Interviewer: The target is a bacterial copper-binding protein of the cupredoxin family.

Target sequence: MSILPGTLRGSLLALALGAAAASCFSERSTVTPPEEDLCTGPARADVVVIRNFSFQPAQLRVSPGTRVTWVNCDTDPHTSTADAGGWDSPLLGSGAVFSRTFDRTGSFAYHCEPHPFMTASVVVE

Starting minibinder: QTLEENEKAIKKYTKQLIAADTLYYQYKNTKSKKKKKMYLQAFEKSKDWLKQKLPKKLFEYLFNQ

Predicted complex (target, then binder):
């Protein structure tokens, strides 16, 4: 069931088919304790949690040289995409992570590409 | 031209249009009350965002059928 007219929906789906790569990152994390992960553990100064179609925290404050990690804790895919350019994560499936080191001071606004109402910033100071 | 304007807008916002359609589909087909509310809220935010970006008649055609 779709809100789009059938002919238009078909055309949009055809345009997107080449990019629907379900890229699963098989990354080995150093996380060993079974009861804590980035999605259920306490807030971390260098981690943005993507949950409920939002970036948490919406403003992450870090020092220069910090490696910031985004973890997708939704079942829906999301990206971390800089507003002014500078980074564009791949489409992150559930549990997937993306990291970037921030060396320059400033405020770096970003969003989720498919869900552009999801907005946030990294403040490096 | 309105037709050319609509074609350019659809090409530019294809990913966001598909994402909005997927959110509405999930809202209609999810049994969990909590997830249903979440998908509806996300859909409404996506729709509002697209309303700001799309030509008015194109938005009405896509979302008021």
């Amino acid at each position: 069931m779709s809100i789009l007219p059938g002919t238009l929906r078909g055309s949009l789906l055809a345009l997107a088919l080449g990019a629907a790569a379900a890229s699963c990152f098989s990354e080995r994390s150093t996380v060993t304790p079974p009861e804590e992960d980035l999605c259920t553990g306490p807030a971390r100064a260098d981690v943005v949690v993507i949950r409920n179609f939002s970036f948490q925290p919406a403003q992450l404050r870090v020092s220069p040289g910090t490696r910031v990690t985004w973890v997708n804790c939704d079942t829906d895919p999301h990206t971390s995409t800089a507003d002014a350019g500078g980074w564009d994560s791949p489409l992150l499936g559930s549990g997937a992570v993306f990291s970037r080191t921030f060396d320059r001071t400033g405020s770096f606004a970003y969003h989720c590409e498919p869900h552009p109402f999801m907005t946030a910033s990294v403040v490096v100071e | 031209q309105t037709l050319e304007e609509n074609e350019k807008a659809i090409k530019k916002y294809t990913k966001q249009l598909i994402a909005a359609d997927t959110l509405y589909y999930q809202y209609k087909n999810t049994k969990s009350k909590k997830k249903k509310k979440m998908y509806l809220q996300a859909f409404e935010k996506s729709k509002d965002w697209l309303k700001q970006k799309l030509p008015k008649k194109l938005f009405e055609y896509l979302f008021n059928q």

Designer: Every structure and outcome here is a model's prediction, untested by experiment.

Interviewer: The first round is Tyr61→Trp + Gln65→Gly. Binder Tyr61 touches target Pro5, while Gln65 has no lasting partner. Which binds more tightly, variant or parent?

Designer: Neither; they are predicted to be equivalent, so the parent stays. Trp61 meets target Arg9, adding a backbone hydrogen bond, but the binder shifts and its first helix loses contacts with target Leu8, Leu12 and Leu15. Gains and losses may cancel.

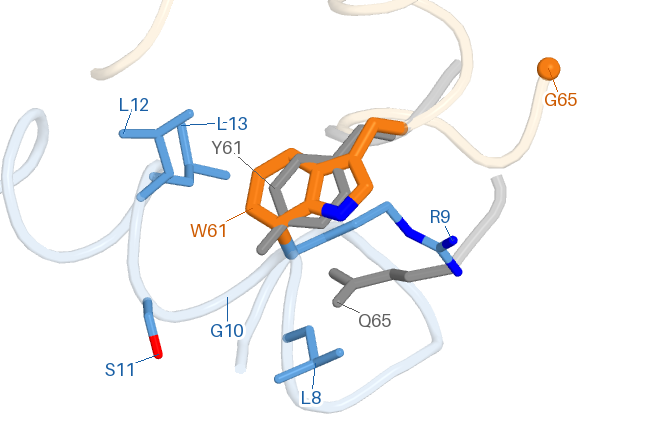
Tyr61→Trp + Gln65→Gly near target Leu8, Arg9 and Leu12, with the old binder overlaid on the new pose, old side chains gray, new ones orange and target residues blue. Throughout, dashed lines are the polar contacts of just the one model drawn; a bond that most other predictions lack is treated as absent in the text.

Interviewer: In Leu23→His + Ser46→Gln, the old residues touch target Phe53 and Phe117, respectively. Is affinity likely to rise or fall?

Designer: It is predicted to rise, making this the parent. Both contacts persist, while His23 hydrogen-bonds to target His115 and Gln46 to the backbone of target Pro114. Either bond might help; this round cannot separate them.

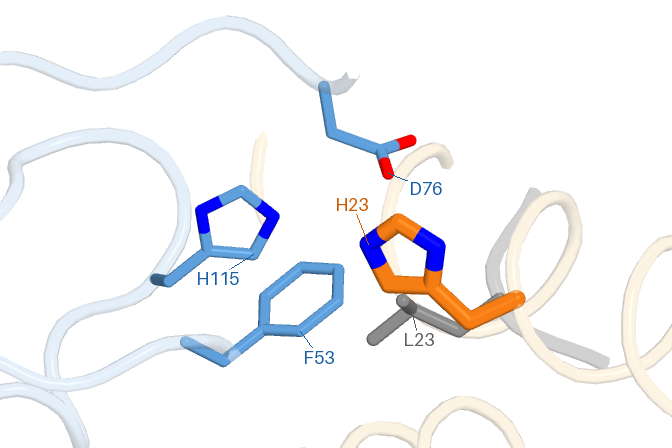
Leu23→His beside target Phe53, Asp76 and His115.

Interviewer: Take Gln16→Met + Tyr24→Glu. Binder Gln16 hydrogen-bonds to target Glu113's backbone and touches Pro116; Tyr24 has no stable contact in this parent. Tighter or looser?

Designer: Far looser, in the prediction. Met16 keeps the proline contact without the hydrogen bond, Glu24 forms a salt bridge with target Arg9, and the pose moves. The lost bond may matter, but either mutation could be responsible.

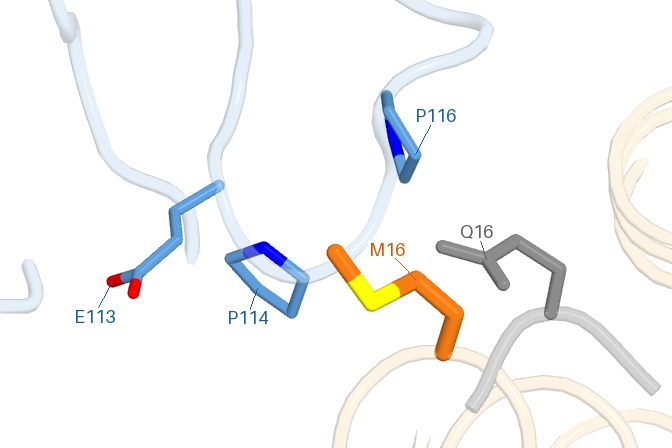
Gln16→Met beside target Glu113, Pro114 and Pro116.

Interviewer: Binder Met38 rests against target Asn52 and Phe53. Does the binder attach better after Met38→Tyr?

Designer: No, it is predicted to attach much less well. Tyr38 keeps both contacts and hydrogen-bonds to target Asp74, but binder Tyr39 loses touch with target Phe53. The rigid ring may crowd its neighbor.

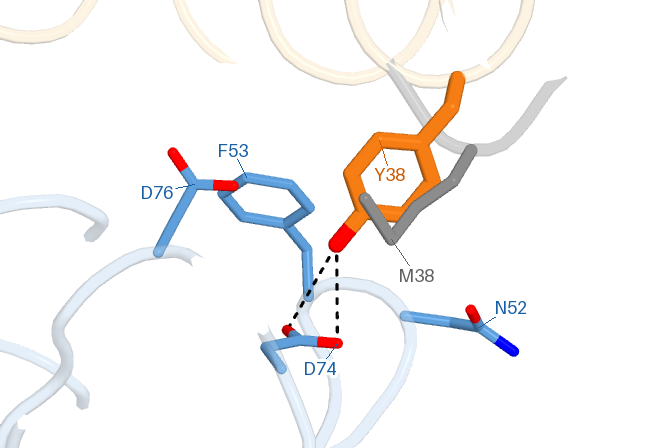
Met38→Tyr among target Asn52, Phe53, Asp74 and Asp76.

Interviewer: Binder Tyr39 touches target Phe53 and hydrogen-bonds to Asp76. Which holds more tightly, Tyr39→Met or the parent?

Designer: They look equivalent in the model, so tyrosine stays. Met39 still touches target Phe53, and a new hydrogen bond from binder Lys35 to target Thr75 may offset the one lost.

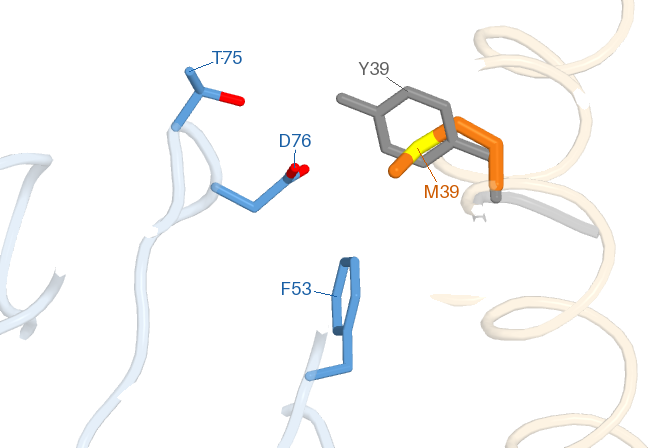
Tyr39→Met near target Phe53, Thr75 and Asp76.

Interviewer: Binder Trp49 lies against target Pro116. Would Trp49→Val gain or lose affinity?

Designer: A large loss is predicted, and the binder cannot be placed reliably. Aromatic faces pack well against proline, and valine is probably too small to substitute.

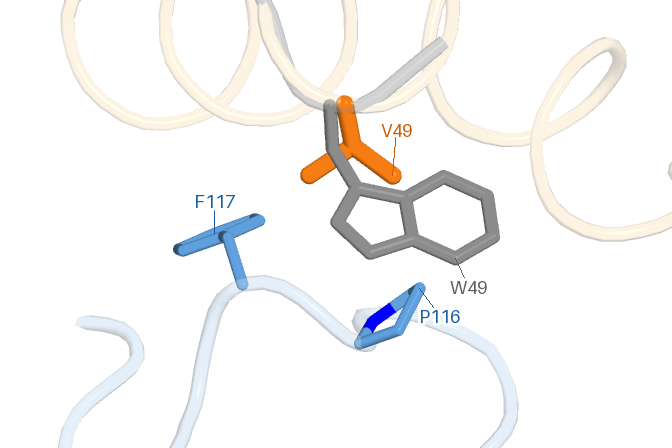
Trp49→Val overlaid on the earlier pose, beside target Pro116 and Phe117.

Interviewer: Consider Ile18→Trp + Ala42→Tyr. Binder Ile18 has no consistent partner here, and Ala42 touches target Phe53. Is binding tighter or looser?

Designer: Much looser by prediction, with no dependable pose. Both mutations add bulk, so crowding is plausible at either site.

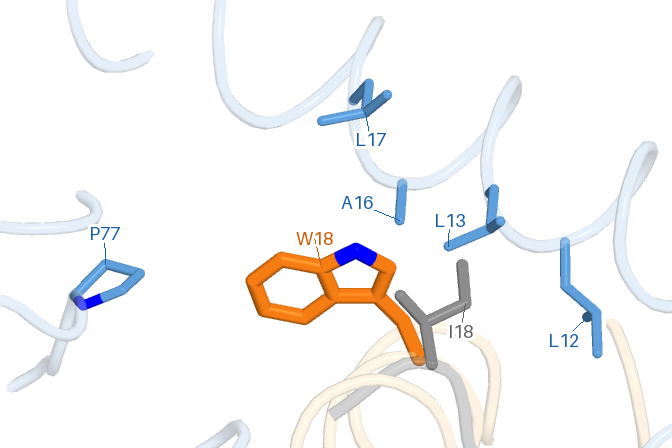
Ile18→Trp near target Leu12, Leu13 and Ala16.

Interviewer: Binder Leu17 currently lacks a stable contact, while Gln46 bonds to target Pro114's backbone and touches Phe117. Does Leu17→Phe + Gln46→Tyr improve attachment?

Designer: No, predicted attachment is far weaker and the placement uncertain. Tyrosine may be unable to reproduce glutamine's hydrogen bond, though Phe17 could also contribute.

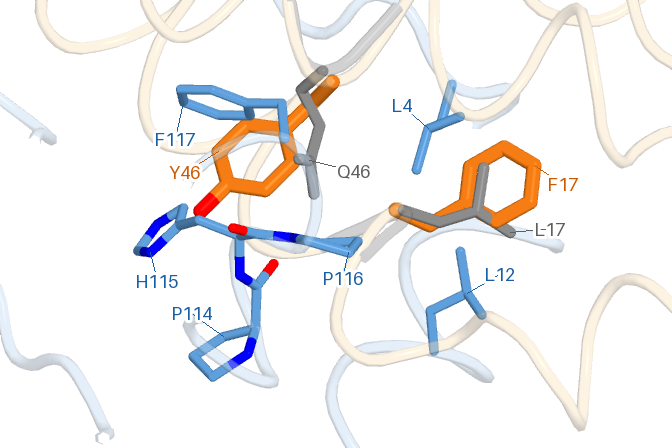
Leu17→Phe + Gln46→Tyr overlaid on the earlier pose, near target Leu4, Leu12, Pro114 and Phe117.

Interviewer: Gln46→Glu + Leu62→Glu replaces that same glutamine and a leucine with no persistent contact in this parent. Which design binds more tightly?

Designer: The parent, by a wide predicted margin. The variant has no trustworthy pose. Charged glutamate cannot donate a hydrogen bond to a backbone carbonyl, and a charge at binder position 62 may carry its own cost.

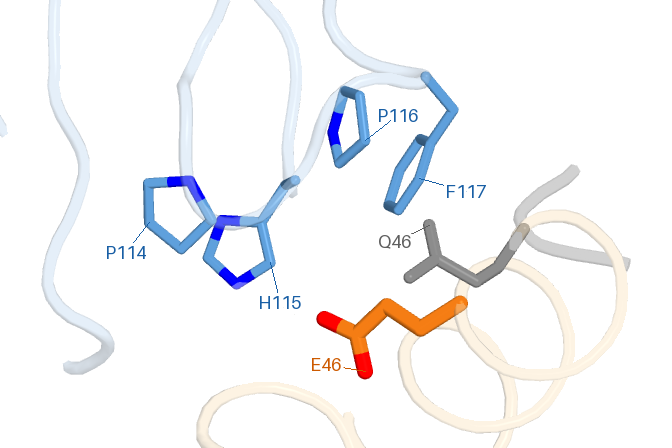
Gln46→Glu beside target Pro114, His115, Pro116 and Phe117.

Interviewer: Binder Ser32 sits in a loop without a regular target partner. Should Ser32→Asp gain or lose affinity?

Designer: It is predicted to gain a great deal, and becomes the parent. Asp32 has no regular partner either, so contacts don't explain this. It might stabilize the loop or offset nearby binder lysines.

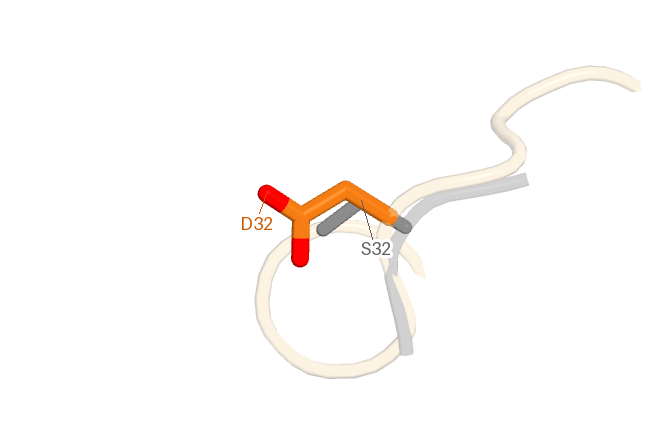
Ser32→Asp, with no target residue close enough to draw.

Interviewer: Now Tyr39→Trp + Leu62→Ile. The tyrosine contacts target Phe53 and Asp76, and in this parent the leucine touches target Leu4 and Leu8. Tighter or looser?

Designer: Far looser, the model suggests, without a reliable pose. The larger ring or the differently branched isoleucine might fit poorly, but neither is isolated.

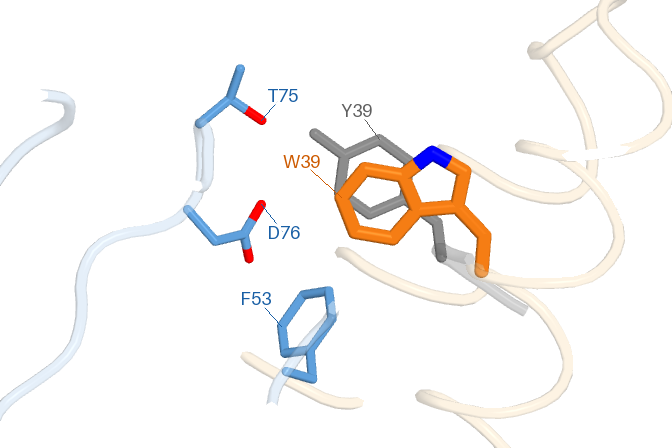
Tyr39→Trp near target Phe53, Thr75 and Asp76.

Interviewer: Gln16→Leu alone replaces the residue that bonds to target Glu113's backbone and touches Pro116. Does the binder attach better?

Designer: No, it is expected to attach far less well, and its position is unresolved. Like methionine earlier, leucine has no hydrogen-bonding side chain, which suggests that bond matters.

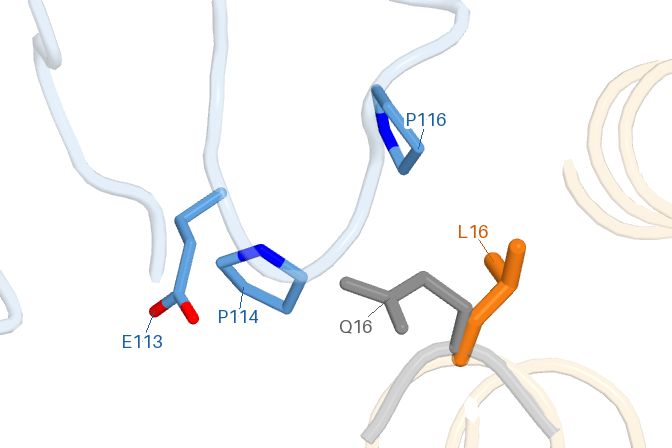
Gln16→Leu overlaid on the earlier pose, beside target Glu113, Pro114 and Pro116.

Interviewer: Binder His23 touches target Phe53 and hydrogen-bonds to His115. Which binds more tightly, the reversion His23→Leu or the parent?

Designer: The reversion is predicted to, and becomes the parent. Leu23 keeps the phenylalanine contact, though the histidine's bond disappears, as does one from binder Gln26 to target Asp76. Nonpolar packing seems to suit this spot, which points to Gln46 as the source of the second round's gain.

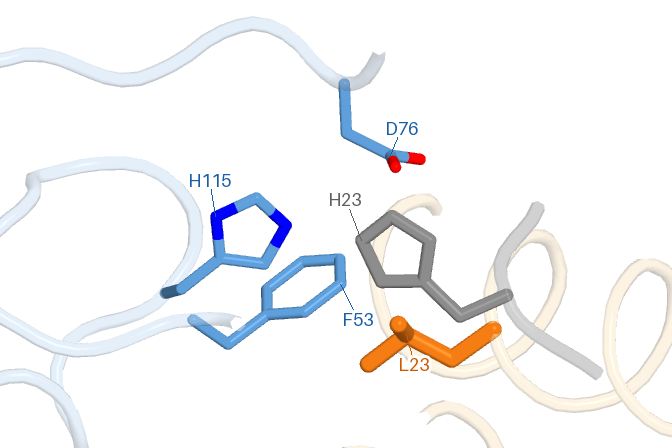
His23→Leu beside target Phe53, Asp76 and His115.

Interviewer: Trp49→Tyr swaps the ring lying against target Pro116. Is a gain or a loss likely?

Designer: A large loss of predicted affinity. Tyr49 still touches the proline, and binder Gln26 regains its bond to target Asp76, so contacts alone don't account for it. Given the valine result, tryptophan's broad surface probably matters.

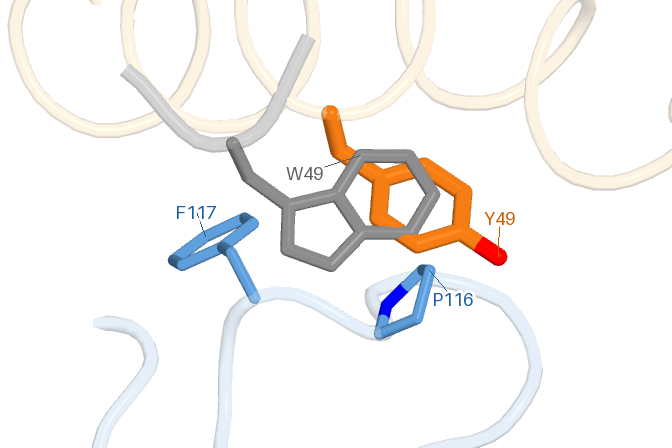
Trp49→Tyr beside target Pro116 and Phe117.

Interviewer: In Met38→Asn + Ala42→Phe, both old residues touch target Phe53, and the methionine also meets Asn52. Does this bind more tightly or more loosely?

Designer: Much more loosely, as modelled. Asn38 loses its hold on the target, while Phe42 touches both those residues. The ring may be a poor replacement for methionine's flexible packing, though the two effects are entangled.

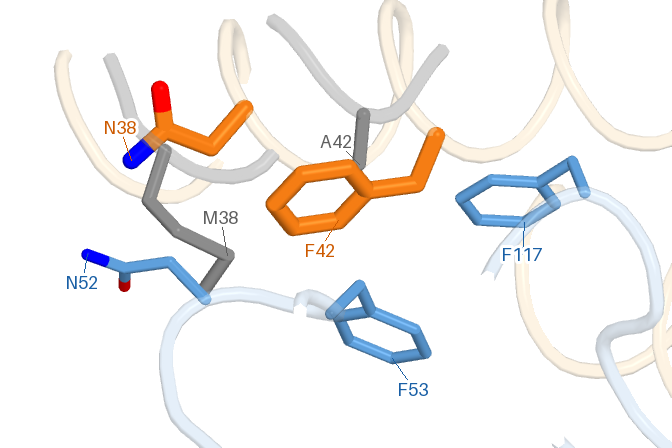
Met38→Asn + Ala42→Phe near target Asn52, Phe53 and Phe117.

Interviewer: Binder Ile18 now touches target Leu12 and Ala16, and Gln46 still engages target Pro114 and Phe117. Is attachment better after Ile18→Leu + Gln46→Arg?

Designer: No, it is predicted to be far worse, and no convincing pose emerges. Arginine may be too long for glutamine's backbone bond, but Leu18 could share the blame.

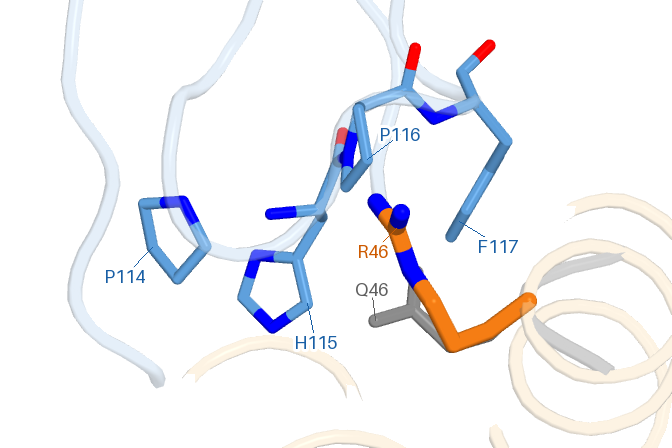
Gln46→Arg overlaid on the earlier pose, near target Pro114, His115, Pro116 and Phe117.

Interviewer: Tyr39→Lys replaces the ring contacting target Phe53 and Asp76. Which is tighter, variant or parent?

Designer: Neither; predicted binding is about equal, so the parent stays. Lys39 forms a salt bridge with target Asp76, which also accepts a hydrogen bond from binder Gln26. That may balance the packing against target Phe53 lost at binder positions 38 and 39.

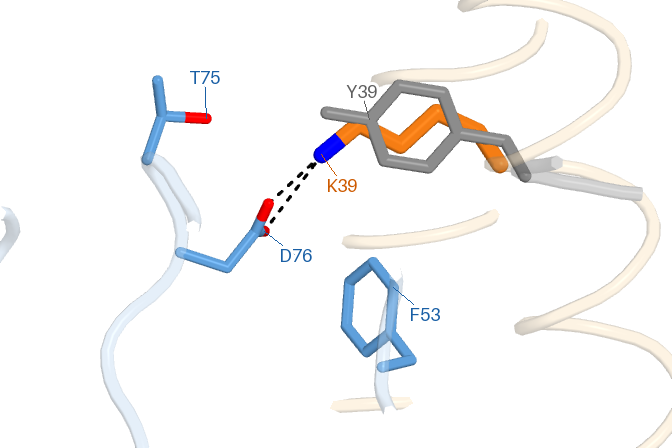
Tyr39→Lys near target Phe53, Thr75 and Asp76.

Interviewer: Which design comes out best overall?

Designer: The one carrying Ser32→Asp + Ser46→Gln. It is predicted to bind far better than the start, with a confidently modelled interface.

Its sequence: QTLEENEKAIKKYTKQLIAADTLYYQYKNTKDKKKKKMYLQAFEKQKDWLKQKLPKKLFEYLFNQ

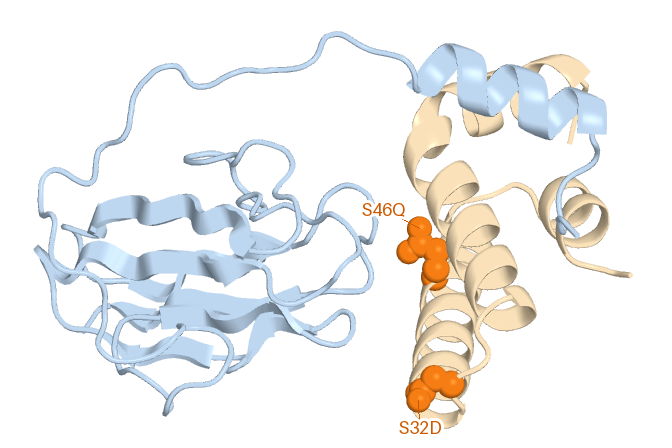
The final complex, with the target pale blue, the binder pale orange and side chains that differ from the start as orange spheres.

Interviewer: What does this target want from a binder?

Designer: Along the target loop from Glu113 to Phe117, the predictions favor glutamines at binder positions 16 and 46 to bond with the backbone, and tryptophan at 49 against the proline. Around target Phe53, they favor nonpolar side chains of modest size: binder Leu23, Met38 and probably Ala42. Position 39 accepts tyrosine, methionine or lysine, and aspartate is favored at 32 despite lacking a stable contact.

In the model, the target's N-terminal stretch meets hydrophobic binder residues, including Ile10, Ile18, Leu62 and Phe63, and hydrogen-bonds with binder Asp21, though their individual importance is unsettled.

The predictions argue against replacing those two glutamines, shrinking Trp49 or adding bulky rings around target Phe53. There, an extra hydrogen bond seems worth less than a side chain that packs well.